Substitutions in a nanobody against a NUDIX hydrolase

The target is a NUDIX family hydrolase from the Terrabacteria group.

Target sequence: MKELWDAYDKDINKQELTLVRGEKIPKGYYHLVSEIIVYHKDKIILLTQRSFDKKIAPGLYEASSSGSVLKGETPLEAAKRELYEETGIKVTELIPTYKEIHEEFQTIFYGFIAKVDIQKDSIVLQKEETINYIWLSKEELLKLIQTDKYIPSHIKRLKEGLEKLDD

Starting nanobody, numbered sequentially along the chain: ELQLVESGGGLVQAGGSLTVSCAASGRTYGIDLMGWSRQAPGKERELVAGITISGITYYADTVKGRFTISRDNAKNTLYLQMNSLKPEDTAMYYCAAIFFLTRDDYSAYWGQGTQVTVSG

Structure prediction before any mutation:
């Protein structure tokens, strides 16, 4: 079964068009993606590491979770779902951070922070996709993104999210 | 505003060598992977080589050992050195830039292509 998305215009008004993952998005329409930074009470951030068996971005880190907003979901609902699926973390609230429209990708990115007070070894990763996780301070993460170990396309949005960690 | 412009294609005899290049300009930051695809008439587009930001390379089995992908970060230029060329390598060669959208999804941008024709 194909993955379905609601279509939105650039002002983020839901349209009556349904988009299909992998198919061309008609001009003037956008799909939504949720991105979540997990921030621990100890002032550290969860990073996950992609499997070295992946053809794209093998072994690279990202903070912390992301996924497309499915048809019938809000960005908040998708963020909670993706966070749970990818890390095992269940949250009742998420702090919205950024909203960025990328014309080239016809995608609107919604950023969130999940503030958690969990045991640091309680993370449950998706088998085959992710091989490891680590916790880094903001300072350590800012050093990491200057290396070749972080997913480059996410860095600008990551920095915007990091600016809001202690709001 | 990312622009990818291929060059260096042409006619070459079987067994010969050719280097194609791809100049990236405009929005060049944040590219997760660059690569080369090719499409022969009547065939589907085939990814032949890729290189990650960390320098990890990928090659299709049909070109492994004959083709070498490389990148000059100072010039924002991607290269494909093609050796021991065969008539079967005849195709339009496209430069690609890949941006990671989610863990499971990405967007690919293509250049206009450069023709490589191997005779003999």
């Amino acid at each position: 079964m194909k993955e379905l998305w609601d279509a939105y215009d650039k002002d983020i008004n839901k349209q009556e068009l349904t988009l299909v993952r992998g198919e061309k998005i008609p001009k003037g329409y956008y799909h939504l993606v949720s991105e979540i930074i997990v921030y621990h009470k100890d002032k550290i951030i969860l990073l996950t590491q992609r499997s070295f068996d992946k053809k794209i971005a093998p072994g690279l880190y990202e903070a912390s979770s992301s996924g497309s907003v499915l048809k019938g979901e809000t960005p908040l609902e998708a963020a909670k779902r993706e966070l749970y699926e990818e890390t095992g973390i269940k949250v009742t609230e998420l702090i919205p951070t950024y909203k960025e429209i990328h014309e080239e990708f016809q995608t609107i990115f919604y950023g969130f922070i999940a503030k958690v007070d969990i045991q640091k070894d309680s993370i449950v990763l998706q088998k085959e996709e992710t091989i490891n996780y680590i916790w880094l301070s903001k300072e350590e993460l800012l050093k990491l993104i200057q290396t070749d170990k972080y997913i480059p396309s996410h860095i600008k949005r990551l920095k915007e999210g990091l600016e809001k960690l202690d709001d | 505003e990312l622009q990818l412009v291929e060059s260096g294609g042409g006619l070459v005899q079987a067994g010969g060598s050719l280097t194609v290049s791809c100049a990236a300009s405009g929005r060049t930051y944040g590219i997760d992977l660059m690569g080369w695809s090719r499409q022969a008439p009547g065939k589907e587009r085939e990814l032949v080589a890729g290189i990650t930001i960390s320098g990890i390379t990928y090659y299709a089995d049909t070109v492994k050992g004959r083709f070498t992908i490389s990148r000059d970060n100072a010039k924002n230029t991607l290269y494909l050195q093609m050796n021991s060329l065969k008539p079967e390598d005849t195709a339009m060669y496209y430069c690609a830039a890949i941006f990671f959208l989610t863990r499971d999804d990405y967007s690919a941008y293509w250049g206009q292509g450069t023709q490589v024709t191997v005779s003999g």

Every complex described here is a computed model, and every binding outcome is predicted rather than measured.

1. Binder R103 lies in CDR3, with unknown contacts because the starting design has no reliable placement on the target. Would the R103Y mutant bind better or worse? Prediction: worse. An aromatic ring replaces a positive charge, but the placement stays uncertain, so no contact explains the decline. The starting sequence remains our working design.

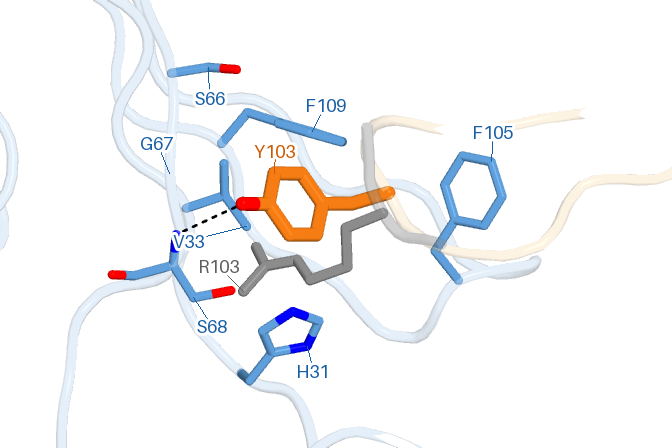
R103Y near target V33, S66 and F105, with the old binder laid onto the new pose, the old side chain gray, the new one orange and target residues blue. Each close-up shows one of several predicted models, with close polar atoms joined by dashes; only those that persist from model to model count as bonds in the text.

2. Binder S54, in CDR2, likewise has no partner we can name. If we introduce S54E, should we expect an improvement? Prediction: no, expect a decline. The longer, acidic side chain yields no dependable complex either, which leaves the cause open. We keep serine.

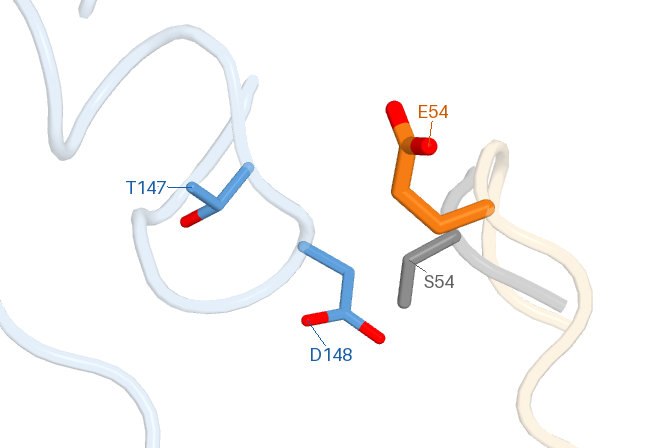
S54E near target T147 and D148, with the old binder laid onto the new pose.

3. Binder L33 sits in CDR1, its contacts also undefined. Is L33Q positive, negative or null for affinity? Prediction: positive, most likely, and by a wide margin. The nanobody now takes a well-defined position, with Q33 hydrogen bonding to the backbone of target K55 and A57. Leucine's side chain cannot make such bonds, so the amide probably anchors the binder to this loop. This mutant becomes the working design.

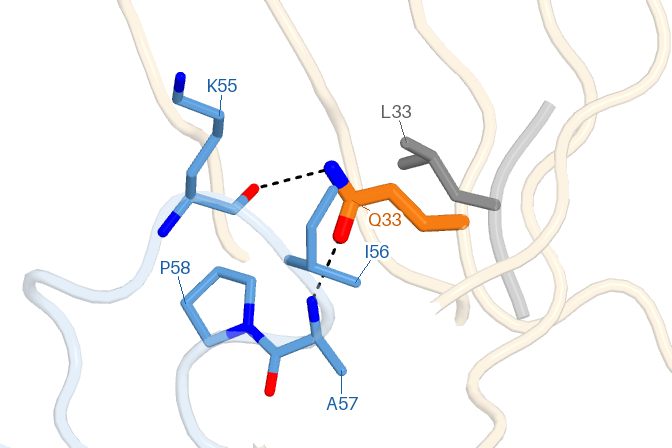
L33Q beside target K55, I56, A57 and P58.

4. In CDR3, binder F100 rests against target R50, A57, I151 and H154, while its backbone hydrogen bonds to S153 and H154. Would F100W bind better or worse than the working design? Prediction: neither; about the same. Tryptophan keeps target A57, I151 and the S153 bond, trading R50 and H154 for E62, and binder T102 picks up target S66. Gains and losses seem to balance, and F100 stays.

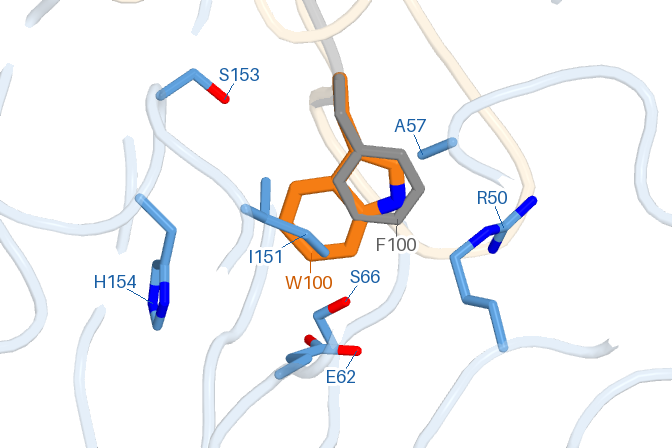
F100W among target R50, A57, E62, I151, S153 and H154.

5. Binder Y58, in CDR2, lies against target K55. Should we expect Y58R to improve the binder? Prediction: no, it should do worse. Arginine hydrogen bonds to the backbone of target F52 and touches D53 and P58, and binder G30 gains a backbone bond with target S153. However, both position 58 and binder framework residue L47 lose target K55. A ring lying along that lysine may be worth more than the new contacts, and we keep Y58.

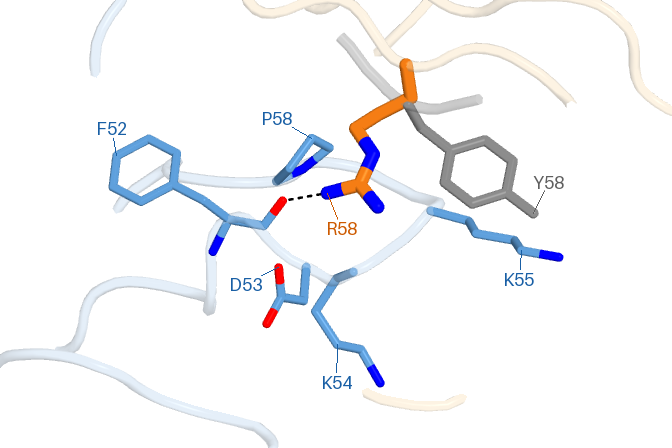
Y58R with target F52, D53, K55 and P58.

6. Binder D32, in CDR1, contacts target P152 and S153, hydrogen bonding to the serine's backbone and side chain. How would you rate D32Y for affinity: positive, negative or null? Prediction: strongly negative, most likely. The nanobody can no longer be placed with confidence. A compact carboxylate is well suited to accepting bonds from a backbone NH and a hydroxyl, and a bulky phenol presumably cannot reproduce that arrangement. D32 stays.

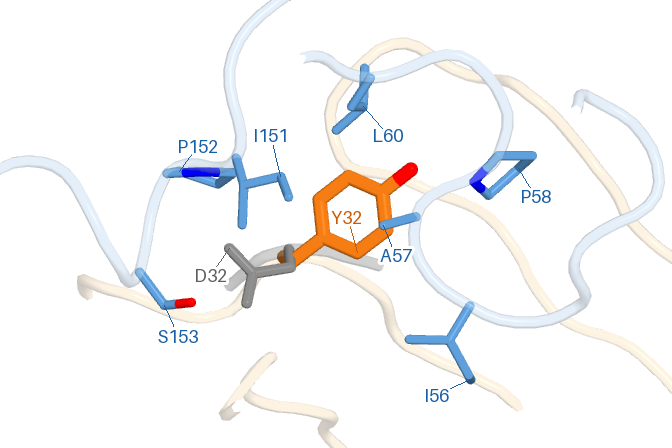
D32Y with target residues including I151, P152 and S153.

7. Binder Y106, in CDR3, leans on target I56. Would the Y106P mutant bind better or worse? Prediction: worse than the working design. Proline still touches I56, as binder Q33 now does too. Binder L101 also meets target F109, and binder R103 forms a salt bridge with target E62. These gains do not explain a decline; perhaps proline strains the loop or covers the isoleucine less well. We keep tyrosine.

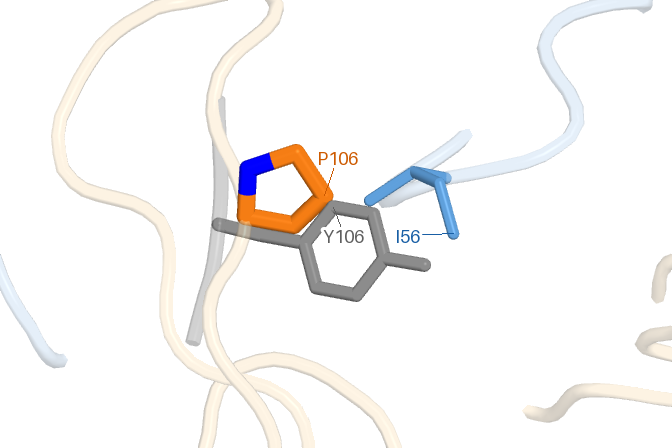
Y106P beside target I56.

8. In the working design, binder S54 of CDR2 sits against target D148. If we introduce S54I, does the binder improve? Prediction: no, a decline is expected. Isoleucine contacts target D148 and L60, while neighboring binder I53 loses L60. A branched, nonpolar group may be too bulky here, and it is a poor companion for an aspartate. The substitution is dropped.

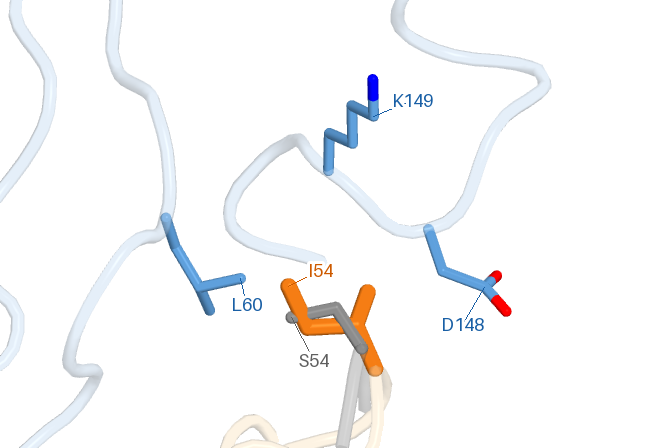
S54I near target L60, D148 and K149.

9. Return to binder Y58 in CDR2 and its contact with target K55. Is Y58L positive, negative or null for affinity? Prediction: negative, most likely. Leucine retains K55 and adds target P58, so merely touching the lysine appears insufficient. Tyrosine's flat aromatic face probably suits that long, positively charged side chain better than a branched hydrocarbon does. Y58 remains.

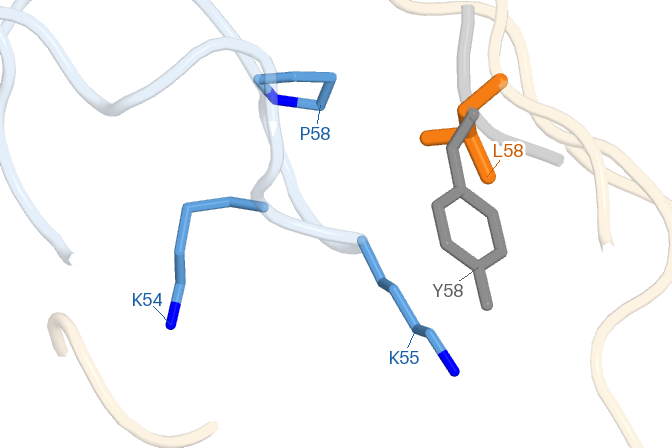
Y58L with target K54, K55 and P58.

10. Binder Q33 in CDR1 bonds to the backbone of target K55 and A57, and binder I53 in CDR2 contacts target L60, D148 and P152. Would Q33L+I53T bind better or worse? Prediction: far worse. No trustworthy arrangement of the complex remains. Losing the amide is the likely cause, since the earlier designs with L33 also lack a defined position, though a contribution from I53T cannot be excluded. Neither substitution is kept.

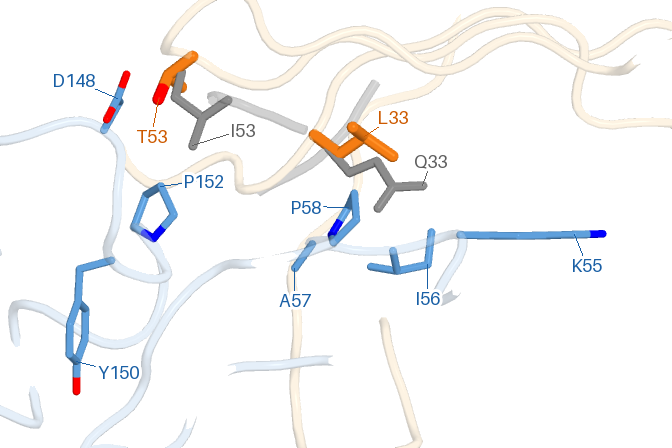
Q33L+I53T with target K55, A57, D148 and P152.

11. Within CDR2, binder T52 nestles against target A57 and P58, and binder S54 against target D148. Should we expect an improvement from T52W+S54K? Prediction: no, expect a steep decline. Although lysine could in principle pair with D148, the model gives no reliable placement. Both side chains grow and may crowd a close-fitting surface, but we cannot separate their effects. The working design is unchanged.

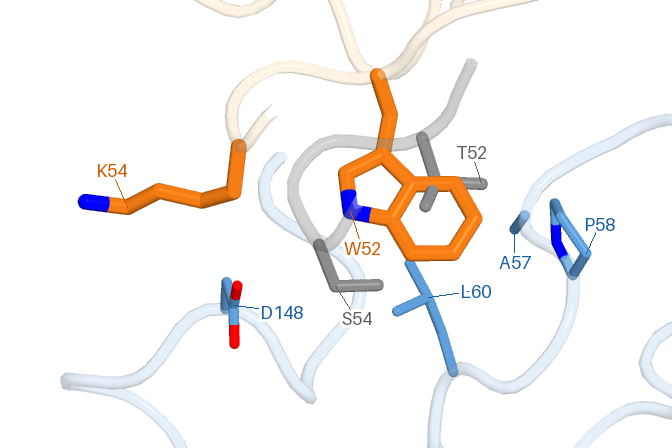
T52W+S54K near target A57, P58, L60 and D148.

12. Binder I31 in CDR1 only grazes target P152, while binder S54 in CDR2 contacts target D148. How does I31V+S54G rate for affinity: positive, negative or null? Prediction: positive, most likely. Valine still grazes P152, glycine scarcely reaches D148, and binder I53 loses target L60, so the contacts do not account for the gain. Glycine may let CDR2 turn more comfortably, but neither substitution is tested alone. Both enter the working design.

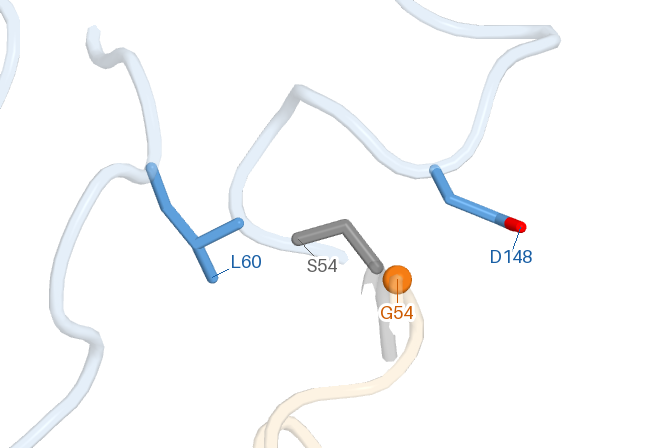
S54G near target L60 and D148.

13. In CDR3, binder R103 forms salt bridges with target E82, E85 and E86, hydrogen bonds to Q126, and bonds through its backbone to R50. Binder D104 pairs with target K54, bonds through its backbone to R21, and lies near the like-charged E129. Would R103A+D104S bind better or worse? Prediction: neither; about the same. A103 keeps the backbone bond to target R50 and S104 hydrogen bonds to target R21, but the salt bridges disappear. Their net value may be small once the cost of shedding water is paid, or relief from E129 may offset their loss. We keep R103 and D104.

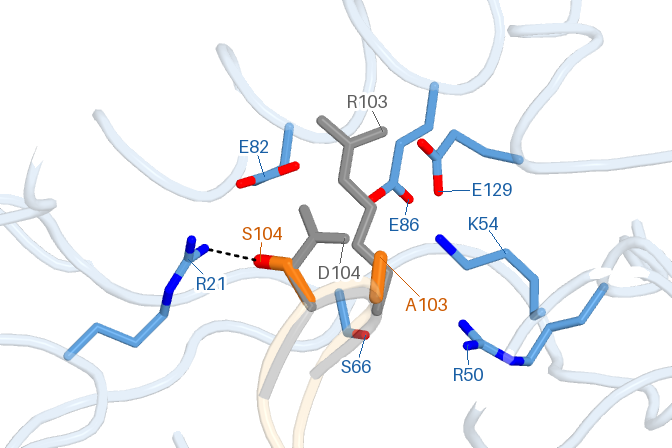
R103A+D104S among target R21, R50, K54, E82, E86 and E129.

14. Binder I53, in CDR2, now rests on target D148 and P152. If we introduce I53P, should the binder improve? Prediction: yes, improvement is expected. Proline only brushes those same residues, so added packing is an unlikely explanation. Its ring restricts the backbone and, beside binder G54, may favor a turn that fits the target. I53P joins the working design.

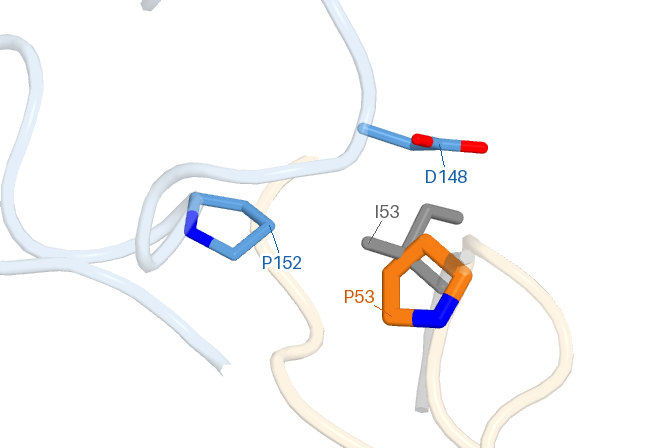
I53P beside target D148 and P152.

15. Binder F100, in CDR3, is now surrounded by target R50, I56, A57, I151 and H154, with its backbone bonded to H154. Is F100H positive, negative or null for affinity? Prediction: null, most likely. Histidine preserves these contacts and adds hydrogen bonds to R50 and H154. Binder Q33 also reaches target I56, and binder R103 reaches target E129. The new bonds may only repay the cost of burying a more polar ring. F100 stays.

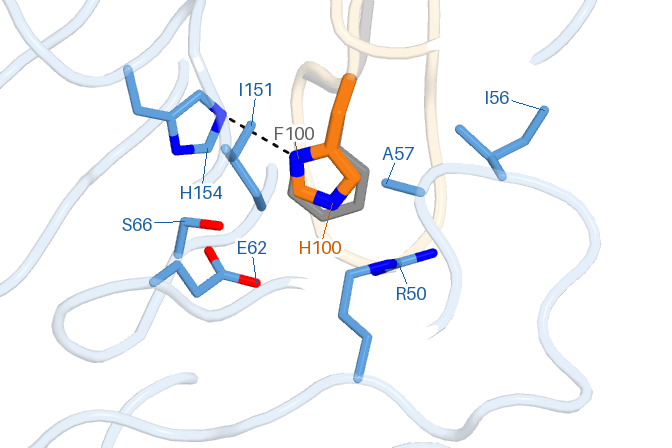
F100H among target R50, I56, A57, I151 and H154.

16. Binder Y58 still lies against target K55, but CDR2 now carries P53 and G54. Would Y58R bind better or worse in this setting? Prediction: worse again. Arginine touches target D53 and hydrogen bonds to its backbone but leaves K55, and binder F100 loses target A57. A decline in both settings strengthens the inference that this position prefers its aromatic ring, which we keep.

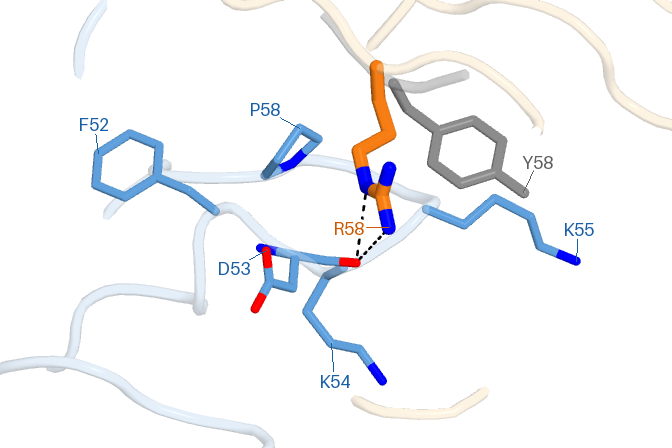
Y58R near target F52, D53, K55 and P58.

17. Binder D32, in CDR1, now contacts target I151, P152 and S153, still bonding to the serine's backbone and side chain. Should we expect D32K to improve the binder? Prediction: no, expect a large decline. Lysine finds no consistent partner. The backbone bond of binder F100 shifts from target H154 to S153, and binder D105 loses target W5. Lysine's charged amine cannot accept hydrogen bonds, so, as with tyrosine, the likely cost is losing aspartate's fit to S153. D32 is retained.

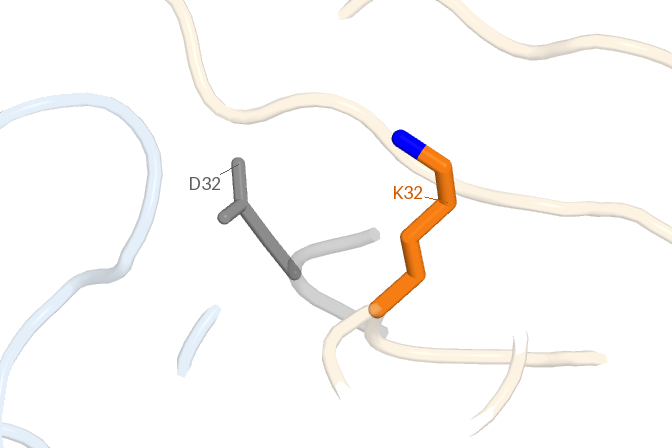
D32K, with the old binder laid onto the new pose and no target residues drawn.

The best design overall carries I31V+L33Q+I53P+S54G. It has a confidently modeled interface and is predicted to bind far better than the start.

Final sequence: ELQLVESGGGLVQAGGSLTVSCAASGRTYGVDQMGWSRQAPGKERELVAGITPGGITYYADTVKGRFTISRDNAKNTLYLQMNSLKPEDTAMYYCAAIFFLTRDDYSAYWGQGTQVTVSG

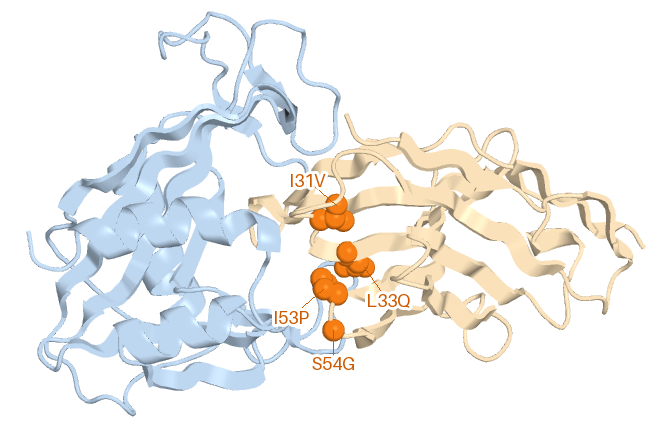
The whole final complex, with the target pale blue, the binder pale orange and the side chains that differ from the start as orange spheres.

What, then, does this target want? Above all, the predictions favor polar anchors in CDR1: aspartate at binder position 32 for target S153, and glutamine at 33 for the backbone of target K55 and A57. In CDR2 they favor a compact T52 against target A57, P58 and L60, proline at 53, and tyrosine at 58 against target K55. Glycine at binder position 54 is favored together with valine at 31.

In CDR3, binder position 100 fits among target R50, I56, A57, I151 and H154, and phenylalanine, tryptophan and histidine are predicted to serve about equally. Binder Y106 covers target I56, while binder F99, L101, S107 and Y109 gather around target F105, a group no mutant probes. The salt bridges of binder R103 and D104 appear dispensable when removed together. On the binder, the predictions argue against tyrosine or lysine at 32, leucine at 33, added bulk around 52 and 54, arginine or leucine at 58, and proline at 106.